Mutating a nanobody against an actinomycete DNA methyltransferase

The starting design is a nanobody that lies across a sheet and neighbouring helices and loops of methylated-DNA--[protein]-cysteine S-methyltransferase from Actinomycetota. All structures and binding outcomes here are computational predictions, and none was measured.

Target sequence: MRVTRHAYEVDGWGVGELWIGDGRVVVAHDPPSAAASIPATAPRPETAPKGTPGAPTETLAMKSRREENGLVPELVQRLHRYFAGEPVSFADVPLDEEWGSPFRAALAGALRSVPWGQTVSYGELSARAGRQRAARAAGTFCAENRFSLFLPCHRVVSAGGIGGYGELGTEYKRRLLALEGTTL

Starting nanobody: QVQLVESGGRLVQTGGSLRLSCAASGDTDSITRSGWFRQAPGKEREFVAAIESRSGKTYYADSVAGRFTISRDNAKNTVALQMNSLKPEDTAIYYCAAKVFYSGGGGFTYWGQGTQVTVSS

This is the structural model for those sequences.
């Protein structure tokens, strides 16, 4: 699969990155963080510098990529709206999905269906995927998630608290939940 | 923690072939993706290739697709980059990288020290 990388900026959150396969599908998504940097080889959404005479809000190159690809400019726009606090859905985003088992495919479906502003426990997620008492397997599935926000594993919590969020950490997860109106 | 050590970088002629290796040690069971990046003098680091640990699925930058092949070596817990039809623009320091368990993203957590590849005209 041929991959392109697309950085984007979110004020107050940092730099995120989309990995797009064959111009059609999300291979991975790094949500914006202060530790991330924009790679020189990946195009980013352009906003014209303020005070540039005659420059549009979006560059012609950005508009042309949207028309040719459609996927990246539209996803970045939705991500900006999400981080502005709008309850946008990512359920229709094409993902490079390879789950390896019917149960993991069912976990992905159940996770994708958790709405903005709601949470489920790891046990509830596994039950919705057809297996009672498989909370640990649901936790491993969430820890392997490469589609942050598109598969909303930040909405999956432990019975006694917020749970983990990999390398981004618990405070980042809490911040995402707060953005969605959830306090834990 | 994970440590990564690249090897195999050297001088080759245009049109030649070269195989790079990356040996991983430490908590290697936590690696979910391995990859190669490169940086030419005065340029930004760029993506070359990656392989998923679970599925074995491979990803390539457009500049190397069809010429380079990423693979895993089952015997030594290593990741290889086979580079064919080398061009002067492939001259760079090549870095091995690994992603461990992560709640999202294509970012890489651990990096090697790099190995120099030089392609002469």

Numbering is sequential along each chain and follows no antibody scheme. Binder T58 and Y60 form backbone hydrogen bonds with the target's first strand, while binder Y59 rests on target M1, V3 and V27. Binder F47 and F108 lie against target W19. In CDR2, K57 and R54 form salt bridges with target D96 and E144 respectively, and CDR3 reaches target D30, A143 and the loop from Y165 to L168. Each mutant is compared with the working design, the best up to that point.

F101R, in CDR3, is favored by the calculation. The phenylalanine lies against target A143 and E144, whereas the arginine keeps only A143. The pose shifts, bringing binder Y102 onto A143 and taking binder S103 off target Y165. A positive charge may suit the acidic surroundings, but no new salt bridge appears, so the cause is uncertain. R101 joins the working design.

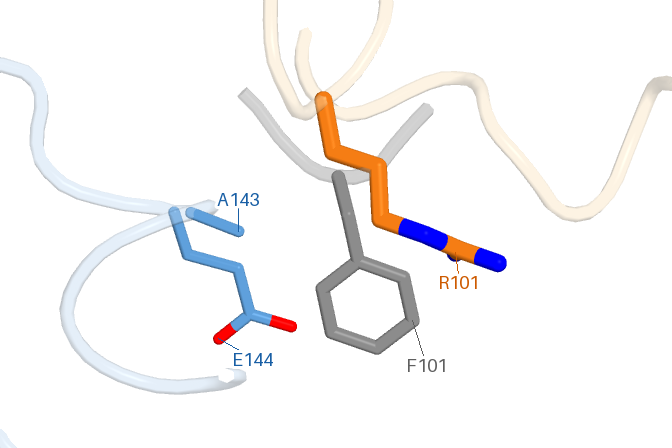
F101R beside target A143 and E144, with the old side chain gray, the new one orange and target residues blue. Here and below, any dashes link polar atoms that lie close in one sampled model; the text follows the consensus of the predictions, so the two can differ.

With A50V, in CDR2, computed binding goes down. Both side chains touch target W19, but the binder moves and its T58 loses the backbone hydrogen bond to target M1. The branched valine probably needs more room than this spot offers. Alanine stays.

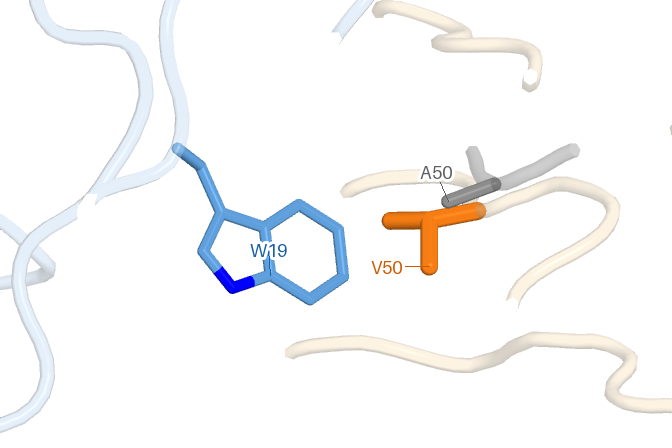
A50V and target W19.

T58D, also in CDR2, leaves computed binding about level. Aspartate makes the same hydrogen bond to target M1 as threonine. That bond uses only backbone atoms, which may explain why the side chain matters little. The working design keeps T58.

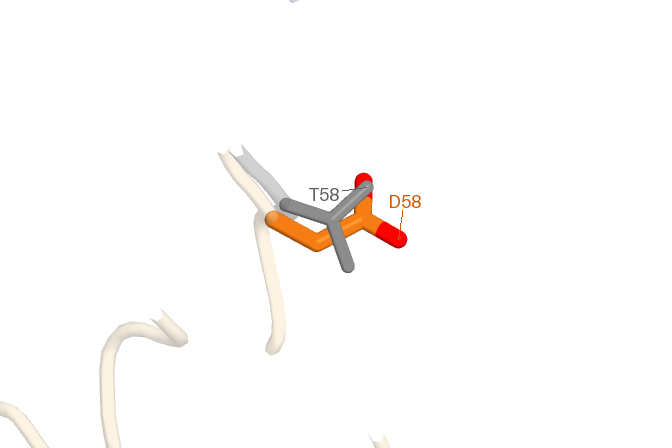
T58D, with no target residue near enough to be drawn.

Y59R, the next residue along, is strongly disfavored by the calculation. The tyrosine covers target M1, V3 and V27 and hydrogen bonds to target D96 and R146. With arginine the complex cannot be placed reliably, so no new contacts can be described. A flexible, charged chain is presumably a poor substitute for a ring on this nonpolar patch. Y59 is retained.

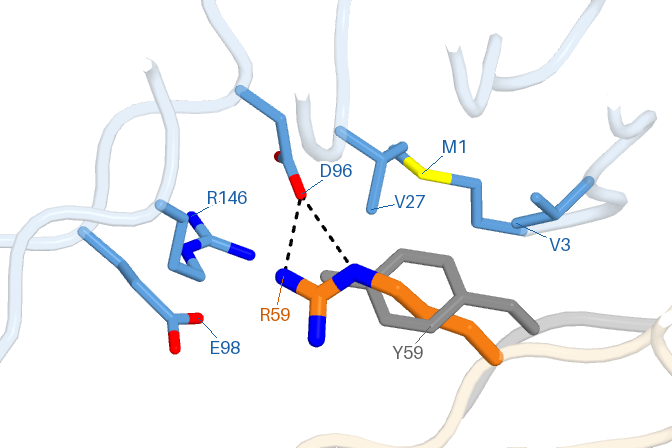
Y59R among target M1, V3, V27, D96 and R146.

G107R, in CDR3, sends computed binding up. Glycine offers only a backbone hydrogen bond to target D30. Arginine preserves it, lies along target D30 and A36, and hydrogen bonds to target S33 and the backbone of V15 and P31. As the pose adjusts, binder R101 reaches target E144 and binder F37 leaves target R5. A long side chain rich in hydrogen bond donors seems to use polar groups that glycine cannot reach. R107 is carried forward.

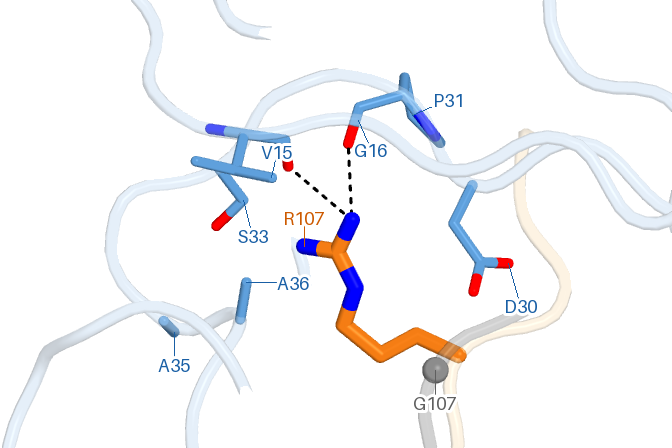
G107R with target V15, D30, P31, S33 and A36.

For F108W, in CDR3, the calculation shows no clear preference. Phenylalanine sits against target W19, while the larger tryptophan only grazes W19 and S37. Binder R45 and W111 pick up target I38 and P39, but binder F47 leaves target R5, and binder G106 and R107 lose their backbone bonds to target D30. Gains and losses appear to cancel, and F108 remains.

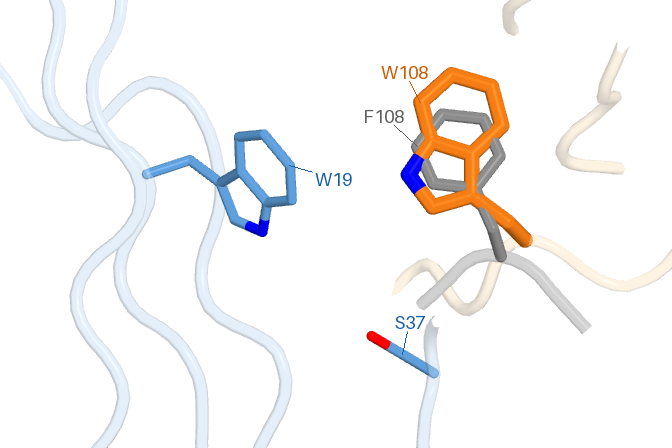
F108W near target W19 and S37.

T32P in CDR1 and G106K in CDR3 together bring computed binding down. The threonine only brushes target E144, and proline finds no lasting partner. Lysine gives up the glycine's backbone bond to target D30 for a marginal contact with target E167, and binder R107 loses some of its hold on target D30 and P31. Disturbance of this CDR3 segment is a plausible cause, though the proline could also contribute. Neither mutation is kept.

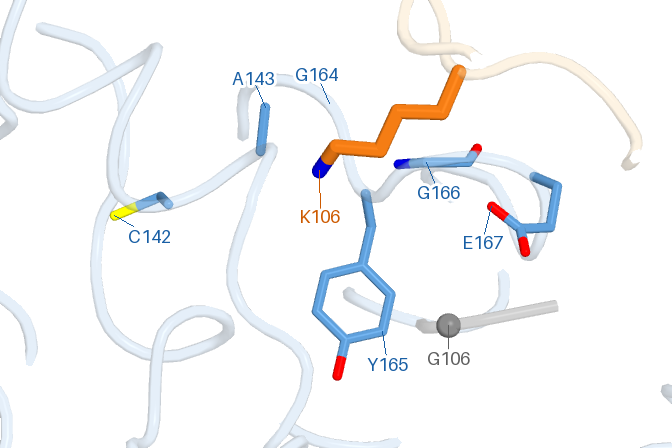
G106K near target A143, Y165 and E167, with the old binder laid onto the new pose.

E52M in CDR2, combined with Y102L in CDR3, is strongly favored by the calculation. Glutamate hardly reaches target R146, whereas methionine settles against it. Tyrosine, by now only skimming the target, gives way to a leucine that nestles among target A143, C153, Y165 and G166 and makes backbone hydrogen bonds with E167 and L168. In the shifted pose, binder R33 leaves the like-charged target R146 to lie on target W19 and form a salt bridge with D30, and binder F37 regains target R5. Better nonpolar fit at both sites may be responsible, but this mutant cannot divide the credit. Both mutations enter the working design.

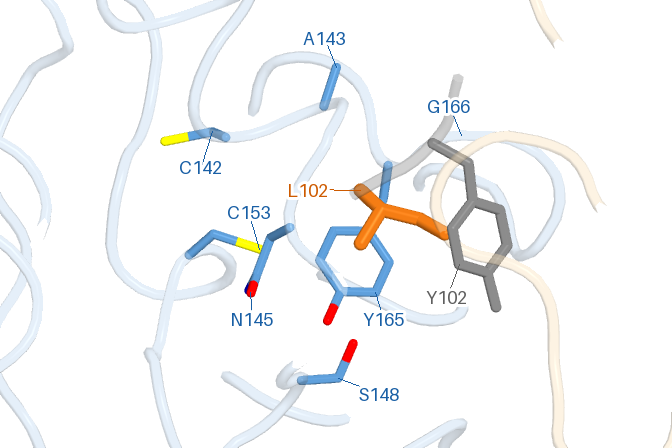
Y102L among target A143, C153, Y165 and G166.

With G106F, computed binding falls sharply. The glycine now has only faint contacts with target E17 and E58. Phenylalanine lies on target W19, V27 and A28 and makes a backbone bond to D30, but the pose changes and binder R33 loses both W19 and D30, while binder F37 loses target R5. The ring seems to take the place of a more useful arrangement. Together with the lysine mutant, this suggests that the loop prefers glycine here, and G106 stays.

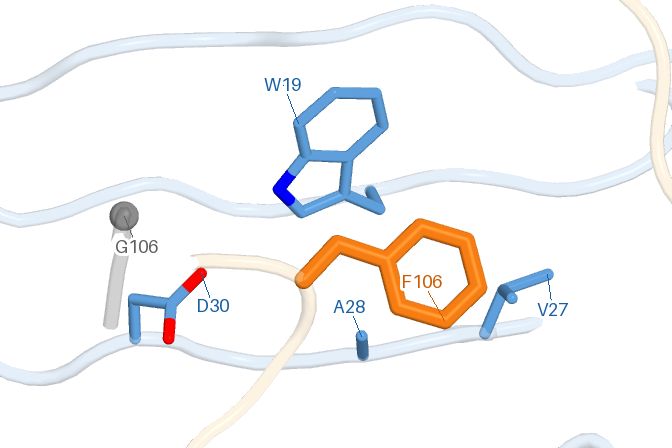
G106F against target W19, V27, A28 and D30, with the old binder laid onto the new pose.

M52E, which restores the original CDR2 residue while keeping L102, is heavily disfavored by the calculation. The close contact with target R146 fades. Binder R33 returns to the vicinity of that arginine, abandoning target W19 and D30. This isolates position 52 and shows that methionine matters in this background. Although glutamate looks like the natural partner for arginine, it forms no salt bridge with R146, and nonpolar packing along that side chain apparently serves better. M52 is retained.

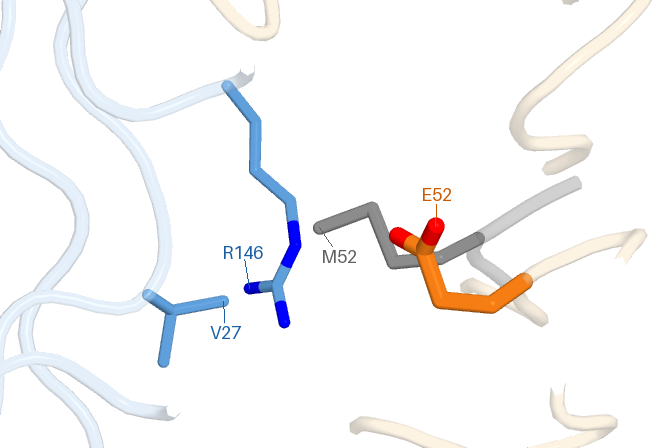
M52E beside target V27 and R146.

K57P in CDR2 with R107Y in CDR3 lowers computed binding steeply. Lysine pairs with target D96 and touches E98, while proline merely grazes target R146. R107, which in the current pose forms a salt bridge with target E167, becomes a tyrosine lying against target D30 and L168. Binder R54 also loses target R104 and E144. The lost charge pairs offer a likely explanation, though neither mutation can be blamed alone. Both are dropped.

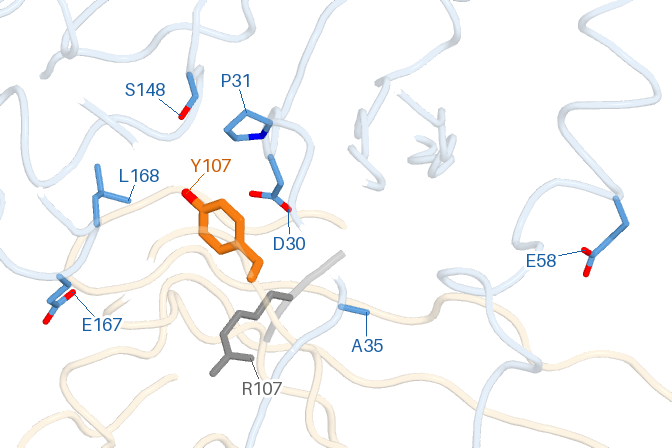
R107Y with target D30, P31, E167 and L168.

R54Q, in CDR2, makes little difference to computed binding. Arginine forms a salt bridge with target E144 but also presses against the like-charged target R104. Glutamine keeps the contact with R104 and has neither the attraction nor the repulsion, which may roughly offset each other. The working design keeps R54.

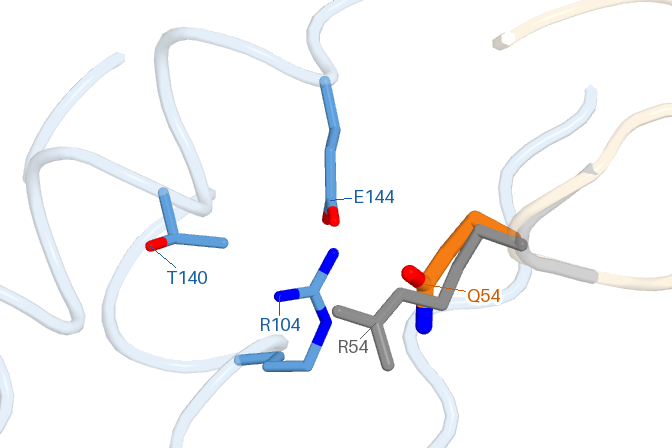
R54Q near target R104, T140 and E144.

R54Y paired with Y110I, in CDR3, is strongly disfavored by the calculation. Tyrosine at 54 holds no persistent contact, giving up target R104 and E144, and position 110 stays clear of the target with either side chain. The pose moves, taking binder R33 and A50 off target W19 and binder K99 off target D30. Since glutamine is tolerated at 54, loss of charge alone is an unlikely cause. The ring may fit poorly, or isoleucine may alter how CDR3 is supported. Neither is adopted.

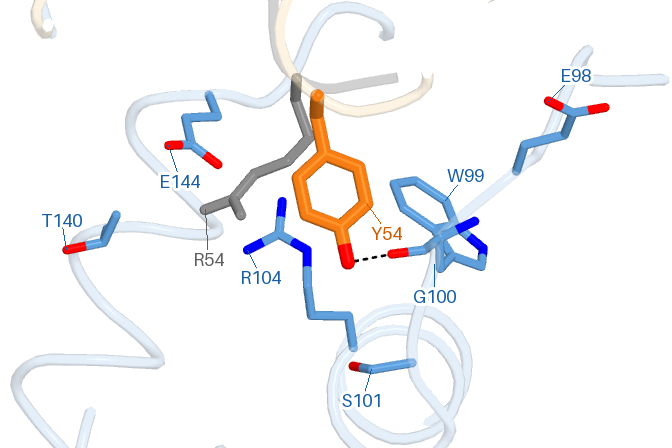
R54Y near target E98, R104, T140 and E144.

Computed binding goes down with R54S in CDR2 plus R101L in CDR3. Serine scarcely reaches target R104, E144 or R146. Leucine preserves the arginine's contact with target A143 and its backbone bond to E167, although binder T109 comes away from E167. The short reach of serine or the reduced positive charge near acidic residues could be responsible, and the pair does not separate them. Both arginines stay.

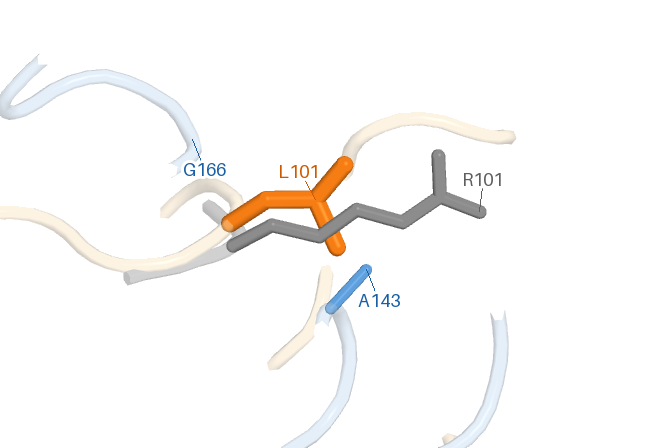
R101L beside target A143 and G166.

Y59H, in CDR2, causes a large drop in computed binding. Histidine still touches target M1, V3 and V27 and hydrogen bonds to D96, so its own contacts do not explain the result. The pose shifts, however, and binder T58, A50 and F37 lose target M1, W19 and R5 respectively. Taken with the arginine mutant, this suggests that the size and nonpolar face of tyrosine help seat the binder. Y59 is kept.

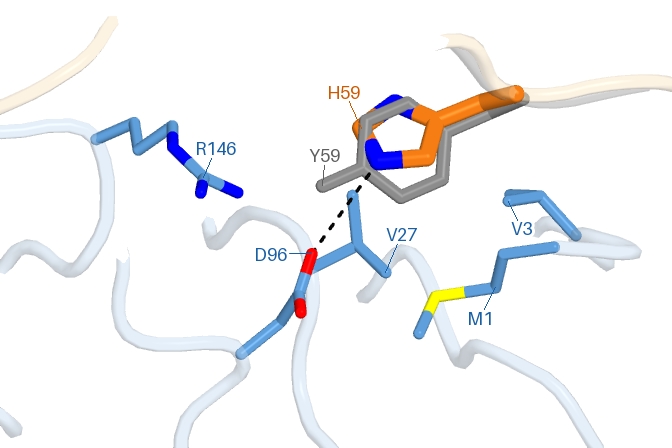
Y59H among target M1, V3, V27, D96 and R146.

The best design overall carries E52M, F101R, Y102L and G107R. Its computed binding is far above that of the starting nanobody, and its interface is predicted with confidence.

Final nanobody: QVQLVESGGRLVQTGGSLRLSCAASGDTDSITRSGWFRQAPGKEREFVAAIMSRSGKTYYADSVAGRFTISRDNAKNTVALQMNSLKPEDTAIYYCAAKVRLSGGGRFTYWGQGTQVTVSS

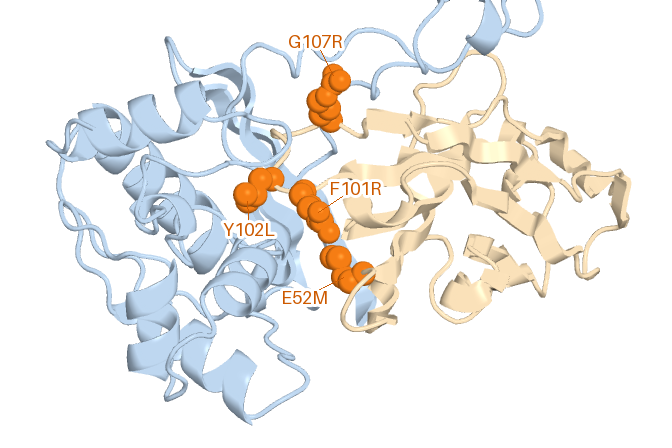
The whole final complex, with the target pale blue, the binder pale orange and side chains that differ from the start as orange spheres.

Against this target, the predictions favor a binder that pairs its backbone with the first strand through positions 58 and 60 and lays a tyrosine at 59 over target M1, V3 and V27. They favor methionine at binder 52 against target R146, in a pose where binder R33 meets target W19 and D30. Leucine at binder 102 fills the site around target A143, C153 and Y165, though its separate contribution is untested. Arginine is preferred to the starting residues at binder 101 and 107, near target E167, and binder K57 supplies a partner for target D96. There is some freedom for aspartate at binder 58, glutamine at 54 and tryptophan at 108. The predictions argue against arginine or histidine at binder 59, glutamate at 52, and added bulk at 50 or 106, where even a side chain that touches the target can cost contacts elsewhere.